Substitutions in a minibinder against adenine phosphoribosyltransferase

The surface this binder covered on adenine phosphoribosyltransferase was a mixed one: loops and strands carrying aromatic and aliphatic side chains, a hydrophobic patch on a helix, and charged residues scattered between them. Nothing here was measured, as the structures and binding outcomes were all computational predictions.

Target sequence: MATSEEILEQTIKSTIRDIVDFPEPGIIFKDITPLLKDPQLCKAIVQSITDQLRPLQPDALACLDSRGFWFGLSIAMELGIPMIPIRKKGKLPYETVYEEYALEYGTNTIEMHTDAVQPGCRVAIHDDILATGGTAEATSKLIKKAKGEIIAYSFLIELDFLKGKDKLAPYCTTIQSLINY

Starting binder, 65 residues in three helices: SKNAERRLAVLRRILAFGKKHGQPELIKLAELLIKIIEEGGEFPSEEQFQASLIMAIRFVEDYLN

Backbone model:
């Protein structure tokens, strides 16, 4: 008999959609947005992540723009903690702190509000996918600048063969993913 | 299935799209996946290849939004 985790994983994987010839002919992408059309599945996802994080007692949930926002607010509400939006530089109003990180063809910059994290704040970081780990690493650096403590990483999907965990391990080794590829 | 040529063809089109439209994260992802396949050690499984296309669409959606 399949466990509830195995059933959830199978349901998520079966919901993923091919987009043929998108954005141009000859390209086929995989789209996970159909998850949002199934409220029962969304509720199961939120509950599963909440149950994984609750024993760790985070003070805040930092969610990465934009796909970390999909379930992030709901998870934070279930935990009774604030959500901290982590966005590309220029998208947050008010005073922000930022972290710039290098890409092969330039740089990316992310930011959060200056008042989002107080020293000693226990932060869990959430996003939809862990691949190479670059954005989550940059978020980790941003939280450390604010003297926050990273107590967990939470993802829907982890691409194990890209070894993104290696980038995150110096900050925290508690990495939770609903499904692994 | 061992369909490395098909996977490379898909990834090279994604790489060309990224270069044409200046999407550095998409370029980086496509180049990494191509390198893994071409260097031949352990190819990603078909499931892992399909999952990487989930990540690739994230960058295209971010670009379009």
């Amino acid at each position: 008999m399949a466990t509830s985790e195995e059933i959830l994983e199978q349901t998520i994987k079966s919901t993923i959609r091919d987009i043929v010839d998108f954005p141009e002919p000859g390209i086929i992408f995989k789209d996970i947005t159909p998850l949002l059309k199934d409220p029962q599945l969304c509720k199961a996802i939120v509950q599963s992540i909440t149950d994984q994080l609750r024993p760790l007692q985070p003070d805040a949930l930092a969610c990465l723009d934009s796909r970390g926002f999909w379930f992030g607010l709901s998870i934070a509400m279930e935990l009774g903690i604030p959500m901290i939006p982590i966005r590309k530089k220029g998208k947050l109003p008010y005073e922000t702190v930022y972290e710039e990180y290098a890409l092969e063809y330039g740089t990316n910059t992310i930011e959060m509000h200056t008042d989002a994290v107080q020293p000693g704040c226990r932060v869990a970081i959430h996003d939809d996918i862990l691949a190479t780990g670059g954005t989550a690493e940059a978020t980790s650096k941003l939280i450390k600048k604010a003297k926050g403590e990273i107590i967990a990483y939470s993802f829907l999907i982890e691409l194990d063969f890209l070894k993104g965990k290696d980038k995150l391990a110096p900050y925290c080794t508690t990495i939770q993913s609903l499904i692994n590829y | 299935s061992k369909n490395a040529e098909r996977r490379l063809a898909v990834l090279r089109r994604i790489l060309a799209f990224g270069k044409k439209h200046g999407q550095p994260e998409l370029i980086k992802l496509a180049e990494l996946l191509i390198k893994i396949i071409e260097e031949g050690g352990e190819f990603p499984s078909e499931e892992q290849f399909q999952a990487s296309l989930i990540m690739a669409i994230r960058f295209v959606e971010d670009y379009l939004n």

Each mutant was made from the working design, meaning the best one so far, and compared with it. Substituted positions always refer to the binder.

1. With R to A at position 58, predicted binding worsened. This helix 3 arginine had formed salt bridges with target D127 and D128 while lying against target R67. The mutant could not be placed reliably on the target, but alanine has neither the reach nor the charge to pair with those aspartates, which probably explains the loss. R58 stayed.

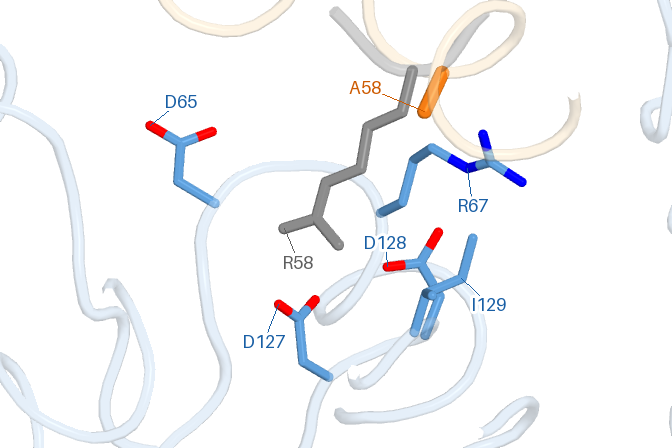
R to A at position 58, with the old side chain in gray, the new one in orange, and target D65, R67, D127, D128 and I129 in blue. Only one of the repeated predictions is pictured each time, with dashes for its possible hydrogen bonds; the discussion ignores those that don't recur across predictions.

2. As for K to E at position 28, it improved predicted affinity and was carried forward. The lysine, on helix 2, had no consistent partner, whereas the glutamate just reached target L103, E104 and T132. Elsewhere, binder V10 met target I28, binder I57 met target I19, and binder I54 traded contact with target I157 for a backbone hydrogen bond to target R67. The glutamate's own contacts were so light that the benefit may have been indirect.

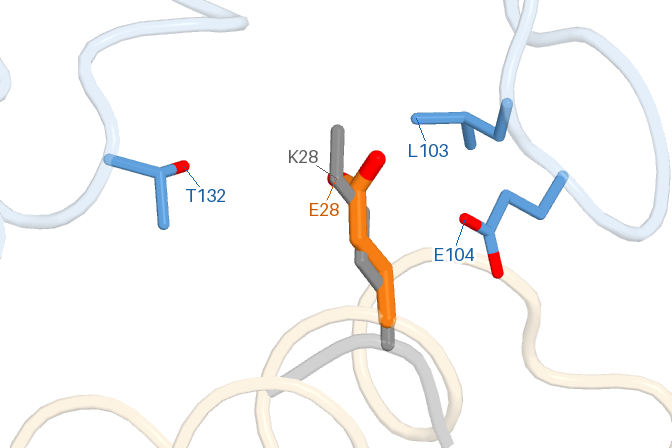
K to E at position 28, beside target L103, E104 and T132.

3. The mutant with L to F at position 32 was predicted to engage the target less strongly than the working design did. Both side chains rested on target L162 from helix 2. Binder L29 gained contact with target L162 and binder I54 with target I157, while binder I57 lost target I19. The bulkier ring may have shifted the fit, though the contacts gave no clear cause. Leucine was kept.

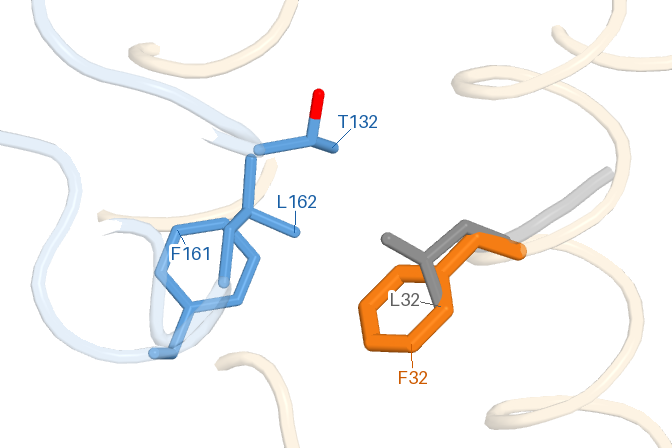
L to F at position 32, near target T132, F161 and L162.

4. Introduced into this binder, S to A at position 52 was a setback for modelled binding and was dropped. Serine and alanine alike only grazed target L159 and F161 from helix 3, so the contacts did not reveal why removing the hydroxyl mattered.

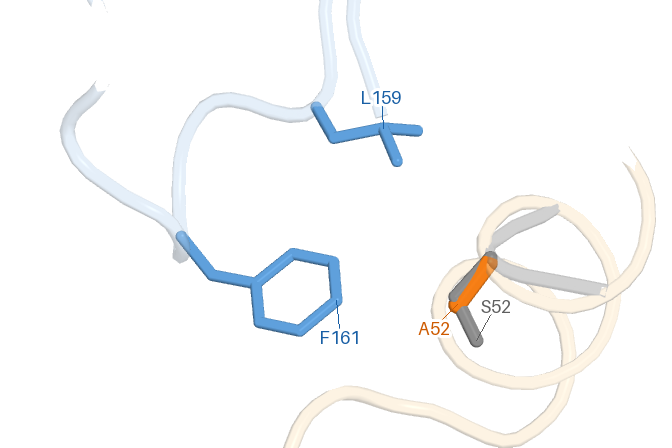
S to A at position 52, beside target L159 and F161.

5. With S to L at position 52 and V to I at position 60, computed binding worsened sharply, and neither was kept. Binder S52 had been at the edge of target L159 and F161, and binder V60 had sat against target P23 and F29. No trustworthy bound structure emerged for the mutant. Both substitutions added bulk to helix 3, so crowding was plausible, but their effects could not be separated.

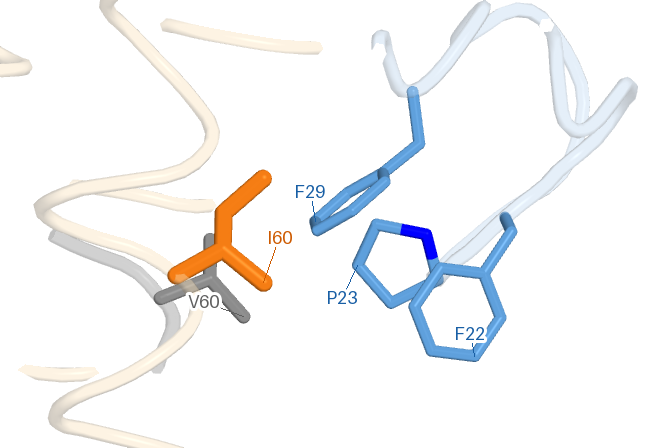
V to I at position 60, with target F22, P23 and F29.

6. Taken together, F to Y at position 17 and I to Y at position 57 improved predicted affinity, and both entered the working design. On helix 1, Y17 kept the phenylalanine's contacts with target P23, E24 and I27. On helix 3, position 57 went from touching target I19 and F29 to touching target F22 and F29, while binder L64 lost target F22 and binder R58 came close to the like-charged target R67. A tyrosine against two phenylalanines suggested favorable aromatic packing, although neither substitution was tested alone.

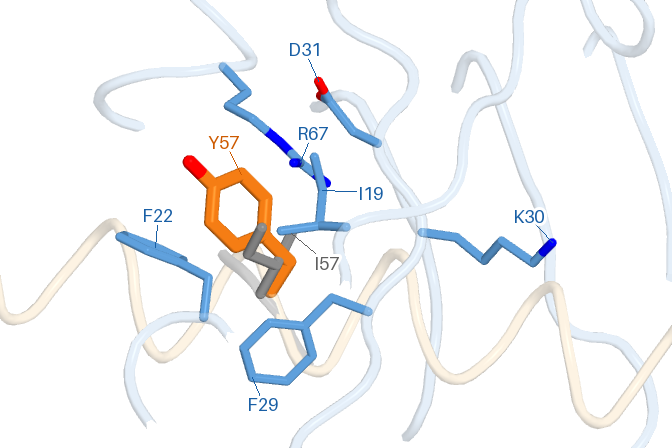
I to Y at position 57, among target I19, F22, F29, K30, D31 and R67.

7. The mutant with R to K at position 13 and Y to Q at position 57 was expected to bind about as strongly as the working design, which was retained. Binder K13 still lay against target G26 but lacked the arginine's hydrogen bond to the backbone of target P25. Binder Q57 kept target F29, lost target F22 and hydrogen bonded to target R67, whose like-charge encounter with binder R58 disappeared. Polar gains may have offset the losses.

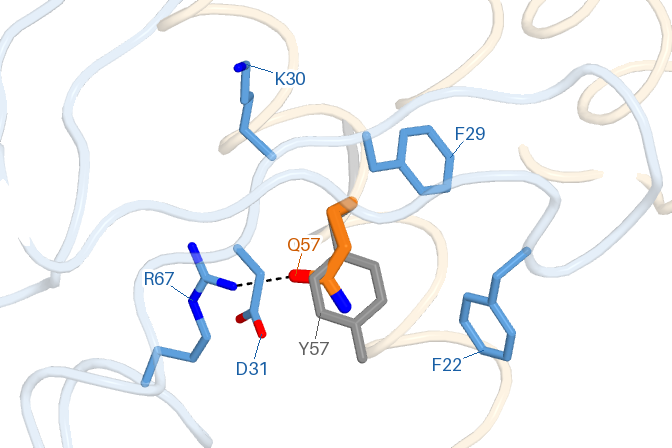
Y to Q at position 57, among target F22, F29, K30, D31 and R67.

8. Introduced into the updated working design, S to A at position 52 was again a setback for predicted binding. As before, both residues made only glancing contact with target L159 and F161. The preference for serine thus held in two backgrounds, still unexplained, and serine stayed.

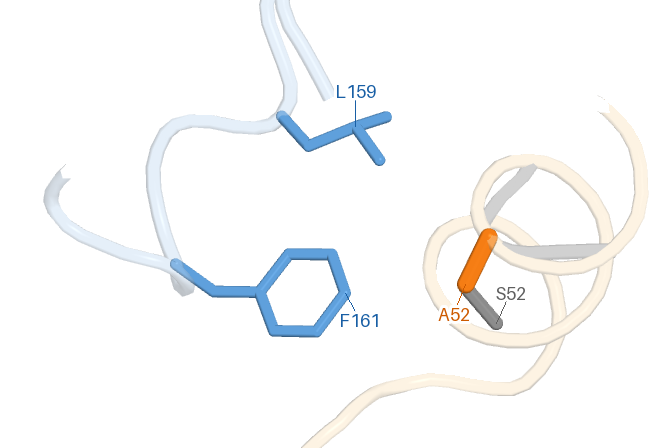
S to A at position 52, with target L159 and F161.

9. With L to E at position 29 and S to L at position 52, modelled binding fell steeply, and the pair was discarded. Binder L29 had brushed target L162, and binder S52 target L159 and F161; the mutant had no dependable placement. A charge beside this hydrophobic patch could have been costly, as could extra bulk at position 52, which this mutant shared with mutant 5.

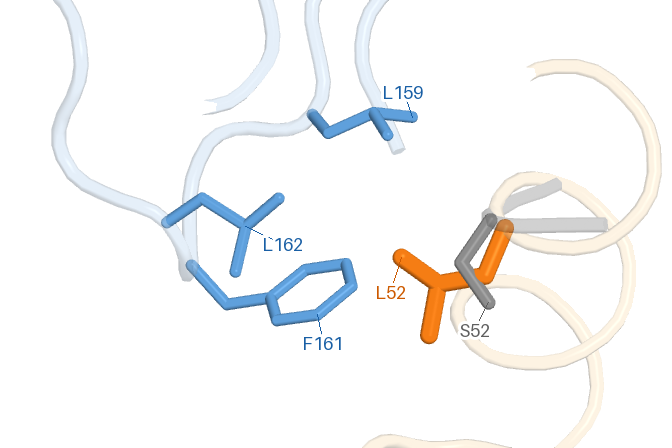
S to L at position 52, near target L159, F161 and L162.

10. On its own, S to N at position 52 greatly weakened predicted affinity and was not kept. Serine's light contact with target L159 and F161 gave way to a complex too uncertain to interpret. Since asparagine is polar but larger, and alanine small but nonpolar, the site seemed to favor both serine's size and its hydroxyl.

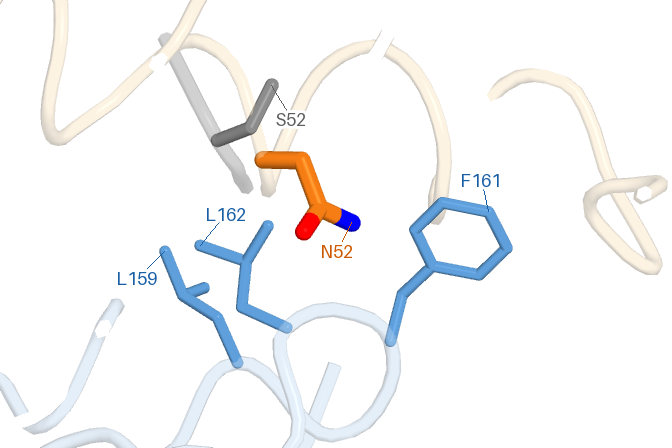
S to N at position 52, near target L159, F161 and L162.

11. The mutant with M to A at position 55 was predicted to engage the target more strongly than the working design, and replaced it. The helix 3 methionine had pressed against target I129 and A131, while alanine only skimmed those residues and target L159. Meanwhile, binder P24 reached target G106, binder E28 settled against target T132 with a hydrogen bond, and the like-charge approach of binder R58 to target R67 eased. Trimming one side chain may have let neighboring helix 2 seat better.

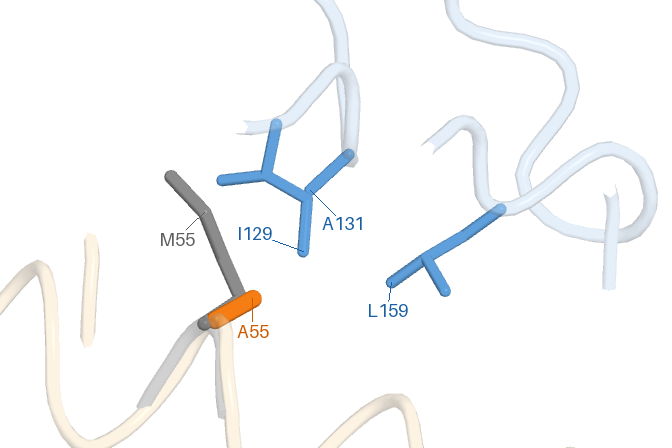
M to A at position 55, beside target I129, A131 and L159.

12. Introduced together, F to Q at position 43 and R to Y at position 58 were a setback for computed binding and were dropped. Loop position 43 lost its faint contact with target F161. Binder Y58 hydrogen bonded to target D31 and the backbone of target I32 and T33, and lay against target R67 and I129, but the salt bridges to target D127 and D128 were gone. As in mutant 1, losing those charge pairs was a likely cost, though Q43 may have contributed.

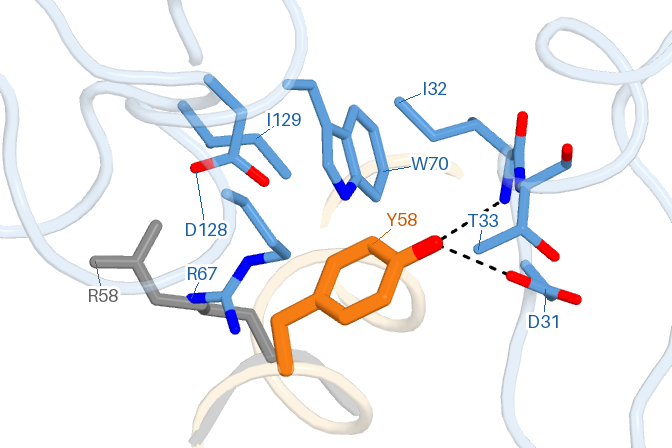
R to Y at position 58, among target D31, I32, T33, R67, W70, D128 and I129.

13. With E to K at position 31, predicted binding held about level, so the working design was unchanged. The helix 2 glutamate had been close to the like-charged target E104. Lysine formed a salt bridge there, and also hydrogen bonded to and leaned on target Y105. The contacts did not explain why this better charge match brought no clear gain.

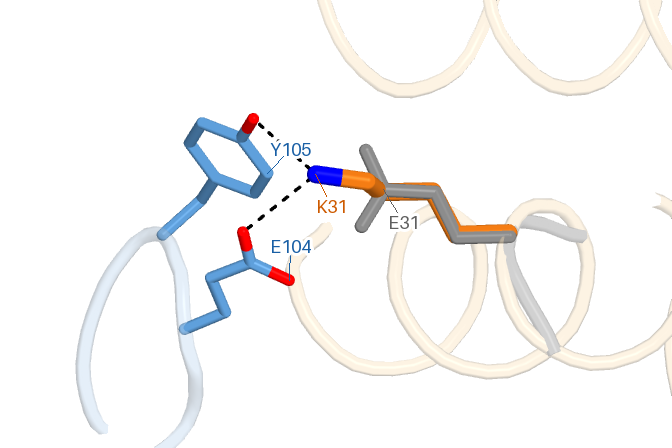
E to K at position 31, beside target E104 and Y105.

14. As for D to L at position 62, it weakened predicted affinity, and aspartate stayed. Near the end of helix 3, D62 had made a backbone hydrogen bond to target K88. Leucine lost that bond and scarcely reached target D65, although binder R58 gained contact with target I129. A hydrophobic side chain was probably a poor match for these charged surroundings.

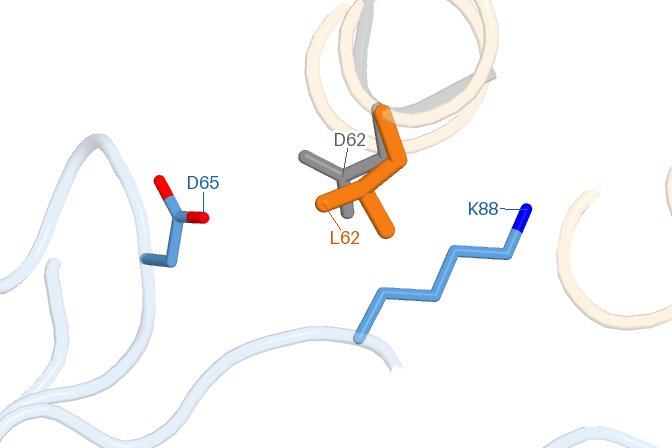
D to L at position 62, near target D65 and K88.

15. The mutant with L to W at position 33 and Y to M at position 63 was expected to bind far less strongly than the working design and was set aside. Binder W33 met target F161, as leucine had. Binder M63 lost the tyrosine's hydrogen bond to target N108 and only brushed target K88. Farther away, binder H21 lost its hydrogen bond to target E24, and binder L64 left target F22. That suggested a wider disturbance, which either substitution could have caused.

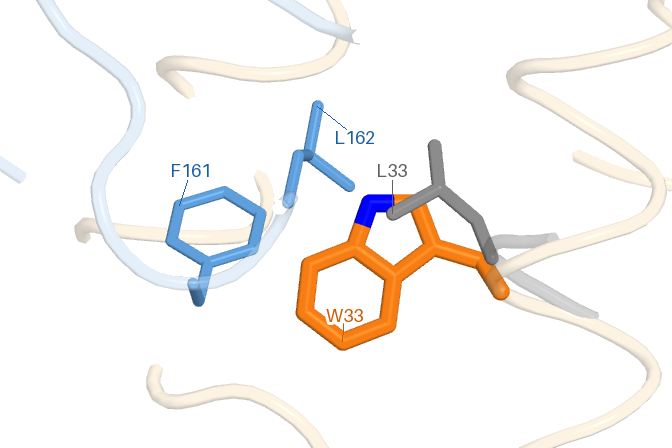
L to W at position 33, beside target F161 and L162.

16. Introduced together, E to K at position 31 and F to I at position 59 were an improvement for predicted binding, and both were carried forward. Binder K31 again replaced the like-charge pairing at target E104 with a salt bridge and hydrogen bonded to target Y105. Neither residue at position 59 had a lasting target contact. On helix 1, R13 took over from K20 in bridging to target E24, while R13 and I14 replaced Y17 against target I27. Because K31 alone had been neutral, the gain seemed to need I59, alone or in combination, perhaps through altered packing within the binder.

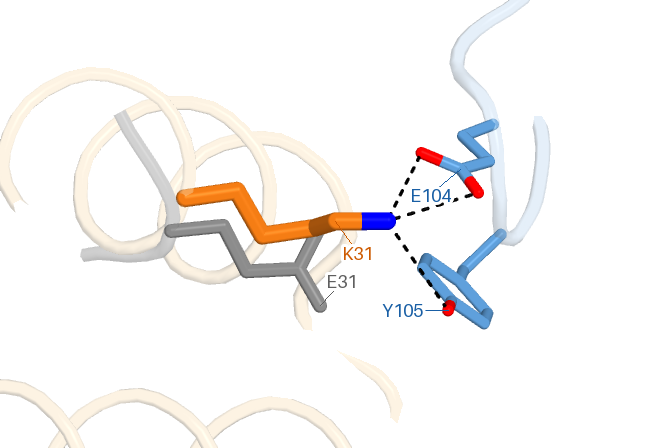
E to K at position 31, with target E104 and Y105.

17. With L to M at position 33, modelled binding stayed about the same, and leucine was retained. Methionine kept contact with target F161 but not target L162. Binder N65 gained a backbone hydrogen bond to target K91, while binder I54 lost target I129. A flexible hydrophobic side chain of similar size was apparently an adequate replacement.

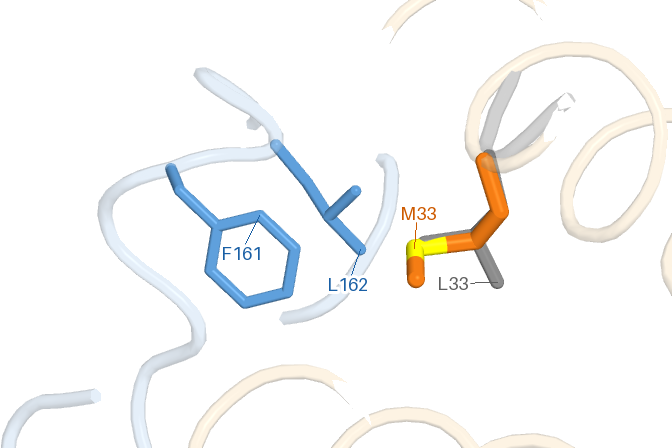
L to M at position 33, beside target F161 and L162.

18. In combination, K to I at position 31 and L to Y at position 33 greatly weakened predicted affinity, and neither was adopted. Binder K31 had engaged target E104 and Y105, and binder L33 target F161 and L162; the mutant gave no credible binding mode. Isoleucine cannot make the lysine's polar bonds, and tyrosine may have crowded the hydrophobic patch, but neither effect was isolated.

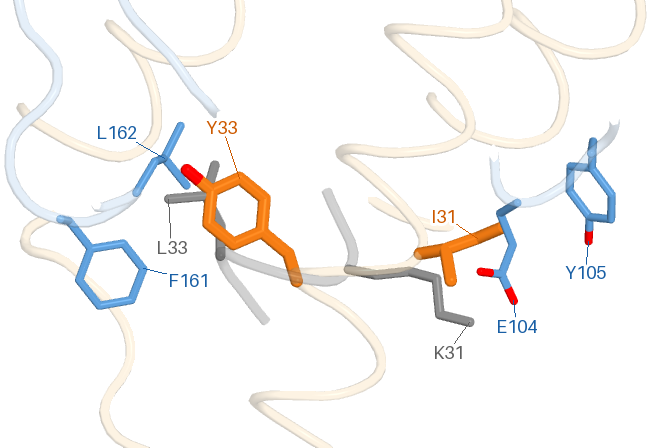
K to I at position 31 and L to Y at position 33, with target E104, Y105, F161 and L162.

The best design overall was mutant 16, with far better predicted binding than the start. It carried F to Y at position 17, K to E at 28, E to K at 31, M to A at 55, I to Y at 57 and F to I at 59.

Final sequence: SKNAERRLAVLRRILAYGKKHGQPELIELAKLLIKIIEEGGEFPSEEQFQASLIAAYRIVEDYLN

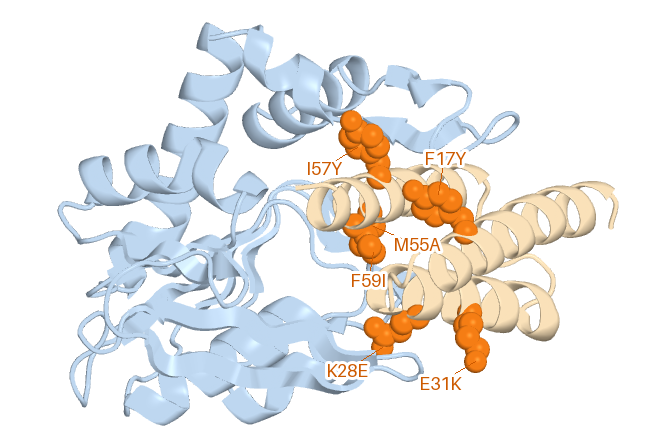
The whole final complex, with the target in pale blue, the binder in pale orange, and side chains that differ from the start as orange spheres.

On binder helix 3, the predictions favored arginine at 58 for target D127 and D128, serine at 52, alanine over methionine at 55, and aspartate over leucine at 62. Tyrosine at 57 suited target F22 and F29, although glutamine was tolerated in a double mutant. Hydrophobic I54 and V60 filled out that face of the binder, and isoleucine at 59 was favored alongside lysine at 31.

On helix 2, the predictions favored glutamate at 28, which ended up paired with target T132 and K167, and medium-sized hydrophobic residues at 32 and 33 against target F161 and L162. Lysine at 31 complemented target E104, while R13, I14 and Y17 on helix 1 covered the target stretch from P23 to F29. The predictions argued against replacing binder S52, removing the charge at 58, or putting a ring at 32. Aromatic residues at 33 also looked risky, though they were only tried alongside a second substitution.